# Shaping a minibinder against a DUF3127 protein

The target is a DUF3127 domain-containing protein from Bacteroidota.

Target sequence, possibly a single domain: MSYEITGKLVAKFDIVQRTENFKTREFVIEKSEDINGRTITNYVKFQCVQDKTAMPDRFNLGEEVKVMFNIKGTKWMKDGRENYITNLDAWRMETVKLTSDVDMPPSANYNDMPPPGEVVDDLPF

The starting design is a helical minibinder of 80 residues: SKELLRTMERLEREFSSRFDRLMREGASRSELERLRDEYDRRRQEAFAENDFEEEDAKILLGLMNFLFESNFRKFEEANQ

Predicted structure:
């Protein structure tokens, strides 16, 4: 079963070459939810592997993103005890565009505006 | 450790290769399941023989899920 989450990309860790033929990367989504008038914030770490390790490079820290993932887990025996681990396997990332960012008129205070050359209309999808 | 990761990678790639060959040869569901069970056993033996940290387990899980999920998905599609 595939799942999705929307949140702020707050960390991108380095790609790590684990063997000659296998690489991994981790990143973190900050998810804030309003539960009974209280904001609850969680930091959710994801792993992506192989060609998916390039996915986070298309996004900036602080950007709202949608992450599609699978919940994976395994069990093993060690020293007579069962050990369990869970992994969130991210396989897709998308930008969440805010309409107000696109339609917002320029501020009358130009000190708060980005330079004109920073507006980029060619966003990856 | 890297040696454990290399052992696991070799096992999973061997599984993938033998699985693909059996699929091309029209192997029965029973034959494919016996192959899966053989490699499940060998994987558990490798875990039992090694001392590793929780971080190592997360890395191994990523490797196993990538390789194993790809083969399992092919198996399900072929047997739908």
């Amino acid at each position: 079963m595939s799942y999705e989450i929307t949140g702020k990309l707050v960390a991108k860790f380095d790609i790590v070459q684990r063997t000659e033929n296998f690489k991994t990367r981790e990143f973190v989504i900050e998810k804030s939810e309003d539960i009974n008038g209280r904001t609850i914030t969680n930091y959710v770490k994801f792993q992506c592997v192989q060609d998916k390790t390039a996915m986070p490079d298309r996004f900036n820290l602080g950007e709202e993103v949608k992450v599609m993932f699978n919940i994976k887990g395994t069990k093993w025996m060690k020293d007579g005890r069962e050990n369990y681990i869970t992994n969130l396997d991210a396989w897709r990332m998308e930008t969440v565009k805010l309409t107000s960012d696109v339609d917002m008129p320029p501020s009358a205070n130009y000190n708060d505006m980005p330079p004109p050359g920073e507006v980029v209309d060619d966003l990856p999808f | 450790s890297k040696e454990l990761l290399r052992t696991m990678e070799r096992l999973e790639r061997e599984f993938s290769s033998r699985f693909d060959r059996l699929m091309r040869e029209g192997a029965s569901r029973s034959e494919l399941e016996r192959l899966r069970d053989e490699y499940d056993r060998r994987r558990q033996e490798a875990f039992a023989e090694n001392d590793f940290e929780e971080e190592d387990a997360k890395i191994l899980l990523g490797l196993m899920n990538f390789l194993f999920e790809s083969n399992f998905r092919k198996f399900e599609e072929a047997n739908q």

The site consists mostly of strands, where the target offers hydrophobic side chains (F22, W76, I85) among polar and charged ones (Q47, K72, K78, N87). The binder's helix 3 makes most of the initial contacts.

All structures and binding effects here are computed, with nothing measured experimentally. Each round mutates the incumbent, the best design so far, and mutated positions always belong to the binder.

## Round 1: E9D

E9, in helix 1, touches and hydrogen-bonds to target T19. Shortening it to aspartate is predicted to be harmless, and the starting design stays. D9 loses the hydrogen bond but still meets T19, suggesting that the bond matters little.

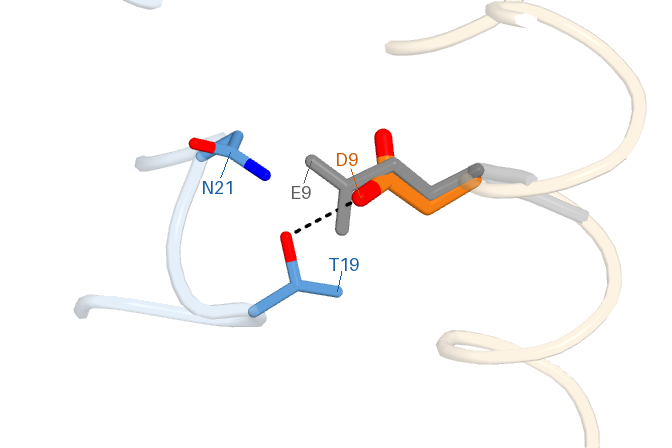
E9D beside target T19 and N21, with the old side chain gray, the new one orange and target residues blue. Dashes in these pictures mark polar contacts in a single prediction; the text follows the consensus of the predictions, so the two can differ.

## Round 2: R13H

Also in helix 1, R13 only grazes target N21. With histidine, the modelled interface is about as good, so the incumbent stands. H13 has no lasting contact, which fits a peripheral position.

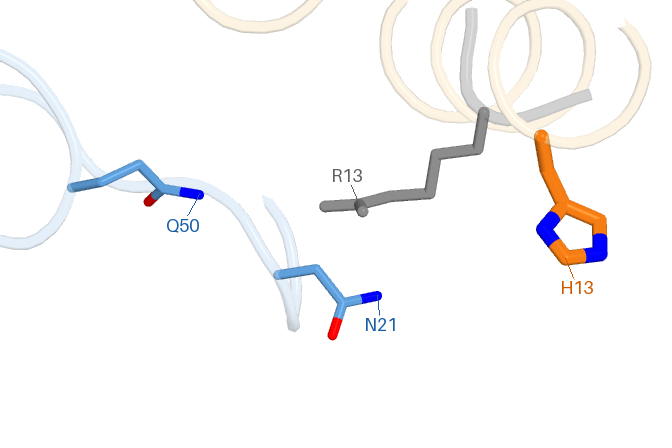
R13H near target N21 and Q50.

## Round 3: A57L and K58H

In helix 3, A57 lies against target W76 and I85, while K58 touches I85 and has a backbone hydrogen bond with target Q47. The double mutant is predicted to bind more tightly and becomes the incumbent.

Those contacts persist, and H58 adds hydrogen bonding to target N87. Leucine may also fill the hydrophobic patch better, but the effects cannot be separated.

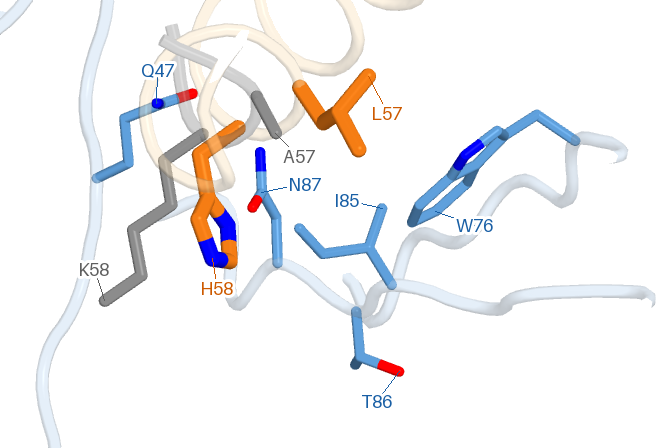
A57L and K58H with target Q47, W76, I85 and N87.

## Round 4: H58Q

Glutamine replaces H58, which contacts target Q47, I85 and N87. The modelled interface improves, and Q58 is carried forward.

Q58 gives up the backbone bond to N87 but keeps a side-chain bond, rests against that residue and hydrogen-bonds to the backbone of target T86. Its flexible amide may suit the strand in this pose.

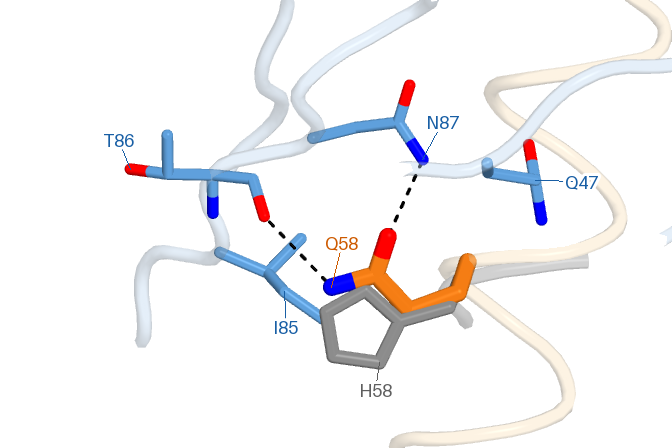
H58Q among target Q47, I85, T86 and N87.

## Round 5: R13N, R42K, Q58R and L63H

Here R13 bonds to the backbone of target N21, Q58 engages target Q47 and I85 through N87, and L63 leans on target F22. R42 has no stable partner. Predicted binding hardly changes, and none of the mutations is kept.

The pose shifts. H63 gains a hydrogen bond to target R18, while N13 leaves N21 and R58 lacks the side-chain bond to N87. Gains and losses may cancel.

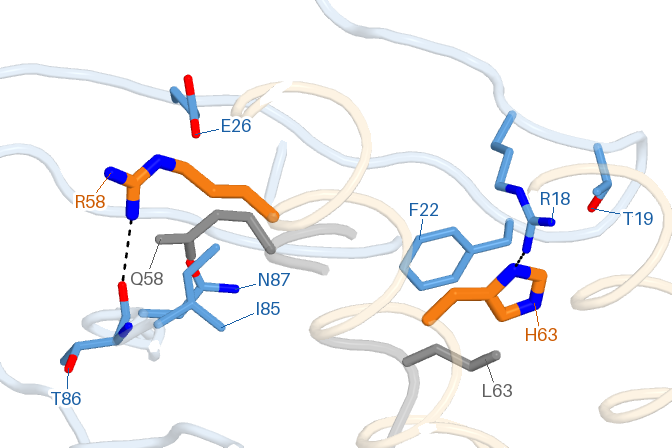
Q58R and L63H with target R18, F22, T86 and N87.

## Round 6: L5Y, F15M, E55L and F68L

L5 skims target R18 and T19, and E55 forms a salt bridge with R18. F15 and F68 both meet target F125, with F68 also reaching target L123. This variant is expected to be a much weaker binder and is dropped.

Y5 settles against R18, but the salt bridge disappears, M15 scarcely reaches F125 and L68 loses L123. Removing the charge, the aromatic rings or both could be responsible.

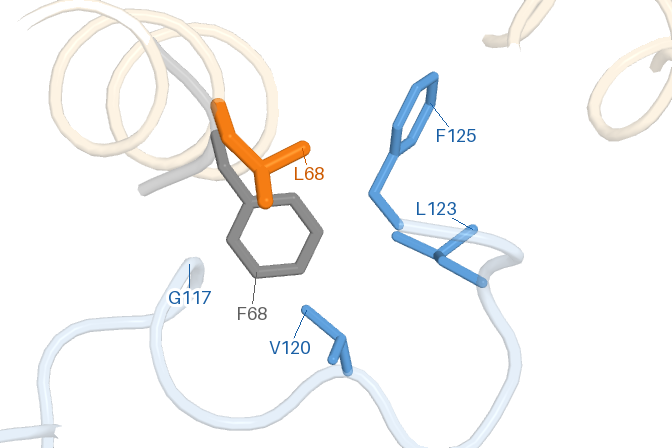
F68L near target L123 and F125.

## Round 7: F47M, E49D, L61N and L63F

In helix 2, F47 touches target W76 and E49 has no regular contact. In helix 3, L61 covers target G73, T74 and N87, and L63 meets target F22. Together the mutations are predicted to be helpful, giving a new incumbent.

In a shifted pose, N61 hydrogen-bonds to T74 and N87, M47 spans T74 and W76, and F63 stays on F22. An amide plausibly suits the polar neighbors of position 61 better than leucine, though no variant isolates it.

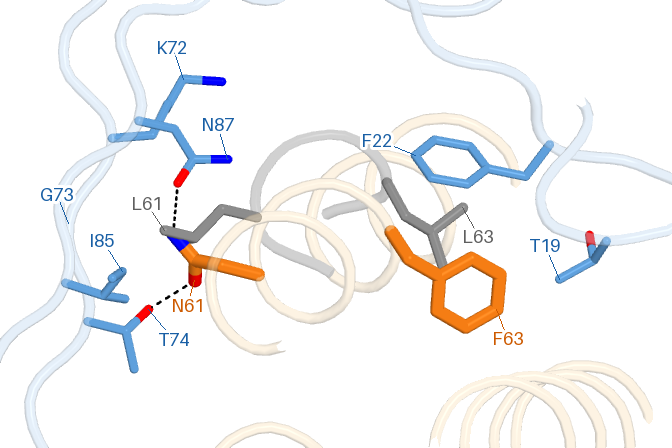
L61N and L63F with target F22, T74 and N87.

## Round 8: G62P

G62, within helix 3, lightly brushes target F22, Q47 and N87. Proline is predicted to be very harmful, so glycine stays. The variant cannot be placed reliably on the target, leaving its contacts unknown. Proline lacks a backbone NH and may distort the helix.

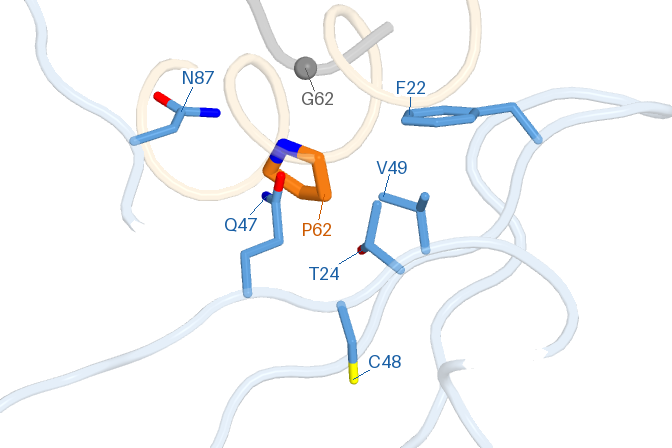
G62P overlaid on the incumbent's pose, near target F22, Q47 and N87.

## Round 9: A48W

A48, in helix 2, makes only glancing contact with target W76, M77 and K78. With tryptophan, the modelled interface deteriorates sharply, and the mutation is discarded.

W48 lies against M77, but binder Q44 leaves W76 and binder N50 loses its backbone bond to K78. The bulky ring probably pushes this region away.

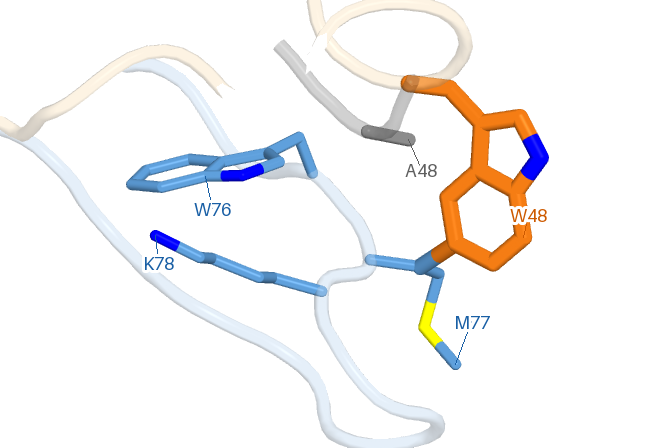
A48W beside target W76, M77 and K78.

## Round 10: F66N

F66, in helix 3, rests on target F22 and Q50. The asparagine variant is expected to be a stronger binder and takes over as incumbent.

N66 keeps both neighbors, and binder Q58 gains a backbone bond to target Q47. A smaller side chain may let the helix seat better, though the local contacts offer no clear explanation.

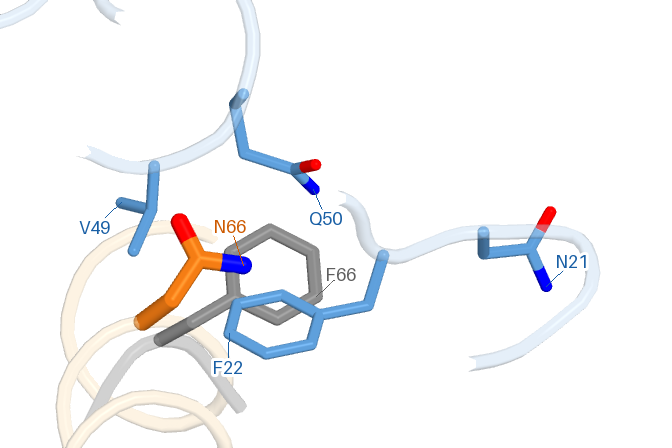
F66N with target F22, V49 and Q50.

## Round 11: L5Y, N66I and E69F

L5 touches target T19, and N66 target F22 and Q50. E69 forms a salt bridge with target K72 but sits near the like-charged target D89. The combination is predicted to bind more weakly and is set aside.

F69 trades the salt bridge for contact with target L123, I66 adds target V49, and binder N61 loses its bonds to target K72 and T74. Extra hydrophobic contact apparently fails to repay the polar losses.

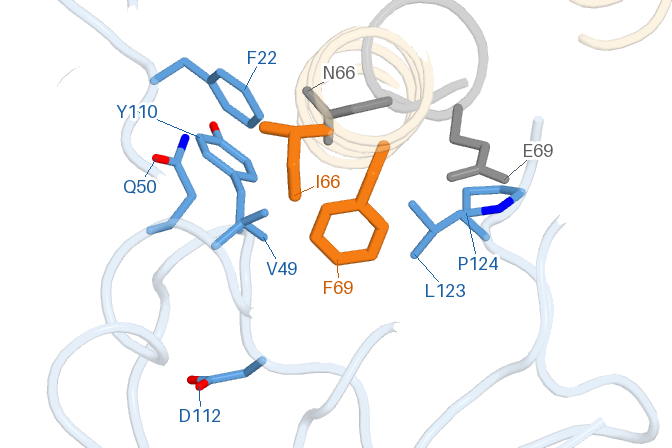
N66I and E69F with target F22, V49, Q50 and L123.

## Round 12: R42K, E53S and Q58H

Neither R42 nor the loop residue E53 contacts the target consistently, while Q58 engages target Q47, I85, T86 and N87. The modelled interface improves, and all three mutations are kept.

H58 exchanges the T86 bond for a side-chain bond to N87, while K42 and S53 remain unengaged. Since glutamine was favored in round 4, either the preference depends on the surrounding design or the other mutations help indirectly.

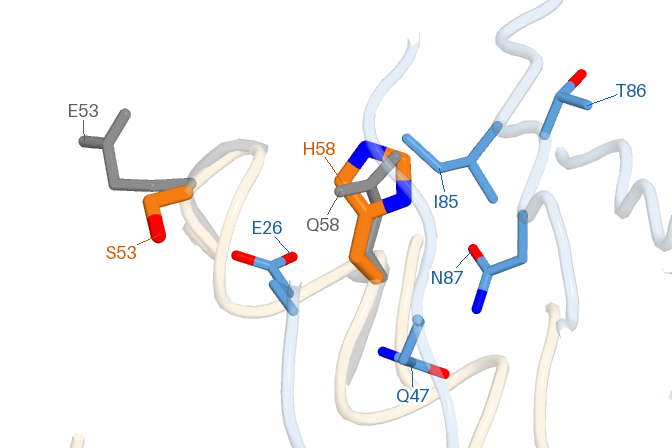
Q58H and E53S with target Q47, I85, T86 and N87.

## Round 13: G62P

Proline is now tried in the updated incumbent, where G62 still grazes target F22, Q47 and N87. Predicted binding is far weaker, and the incumbent holds.

P62 makes only faint contacts, and helix 2 loses interactions with target T74 and W76. This again suggests a distortion, felt beyond the mutated position.

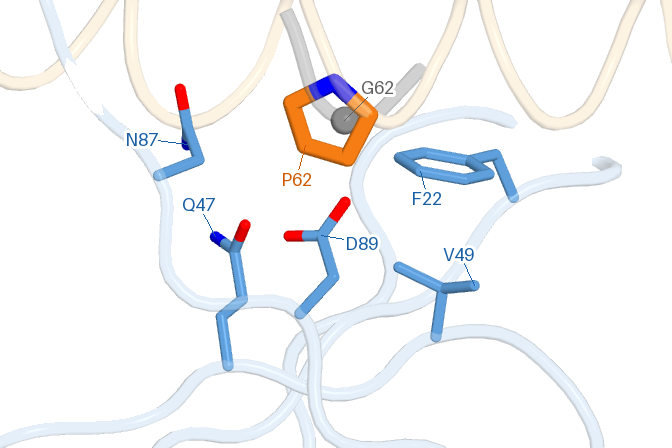
G62P near target F22, Q47, V49, N87 and D89.

## Round 14: G62L

Leucine replaces the same glycine, at the fringe of target F22, Q47 and N87. The mutation is predicted to be harmful and is not retained.

L62 presses on target Q47 and V49, but binder H58 and M47 lose backbone bonds to target Q47 and W76, respectively. Leucine suits helices, so limited space is the likelier problem.

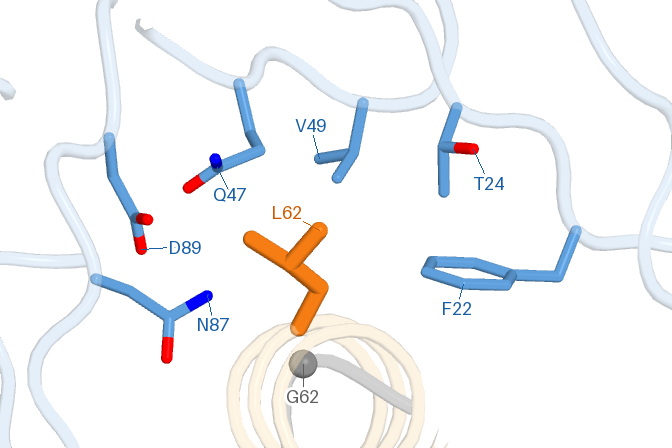
G62L among target F22, Q47, V49 and N87.

## Round 15: A48F and N66D

A48 skirts target W76 through K78, and N66 now contacts target F22, V49 and Q50. The modelled interface deteriorates, leaving the incumbent in place.

F48 meets target M77 and forms a backbone bond with K78, while D66 hydrogen-bonds to Q50 but leaves V49. Binder M47 loses its bond to W76. Bulk at position 48 is a suspect, given round 9, but the new charge may contribute.

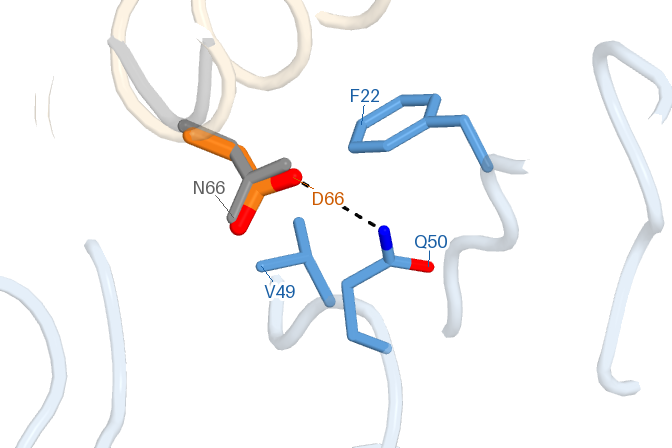
N66D beside target F22, V49 and Q50.

## Round 16: A48V, H58T and N66Y

A48 and N66 start with the same neighbors as before, and H58 contacts target Q47, I85 and N87. The triple mutant is expected to be a far weaker binder and is rejected.

T58 retains only a backbone bond to N87. New bonds from V48 to target K78 and from Y66 to target N21 apparently do not compensate. Threonine may be too short, though any of the mutations could contribute.

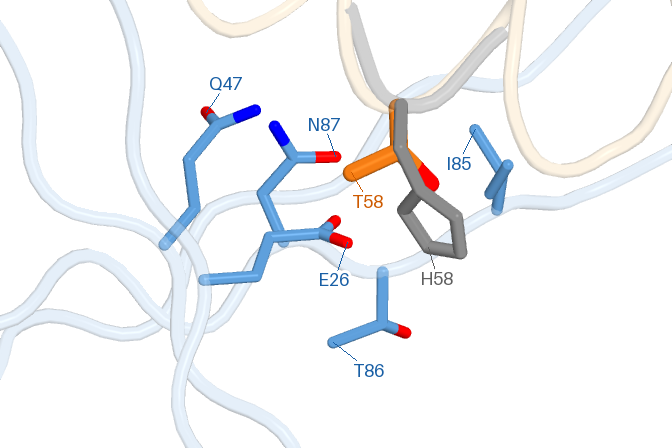
H58T with target Q47, I85, T86 and N87.

## The final design and what the target wants

The best design comes from round 12: SKELLRTMERLEREFSSRFDRLMREGASRSELERLRDEYDRKRQEAMADNDFSEEDLHILNGFMNNLFESNFRKFEEANQ

It carries R42K, F47M, E49D, E53S, A57L, K58H, L61N, L63F and F66N. Its interface is modelled with confidence, and it is predicted to bind far more tightly than the starting design.

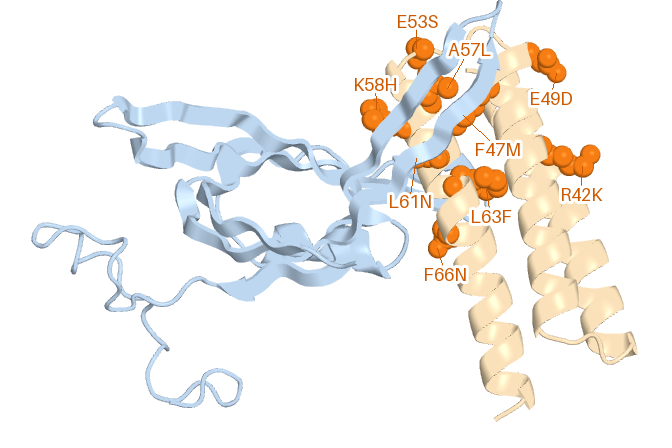
The final complex, with the target pale blue, the binder pale orange and side chains that differ from the start as orange spheres.

The predictions favor an interface centered on helix 3, with hydrophobic M47 and L57 on target W76, and F63 on target F22. They favor hydrogen-bonding side chains near target N87, namely histidine or glutamine at 58 and asparagine at 61, along with a compact, neutral amide at 66. Binder D51 and E69 keep salt bridges to target K78 and K72. Among the gains, only H58Q and F66N arise in isolation.

The clearest things to avoid, by prediction, are proline or leucine at 62 and bulk at 48. Glycine and alanine make little contact there, yet their small size seems to let the rest of the interface close.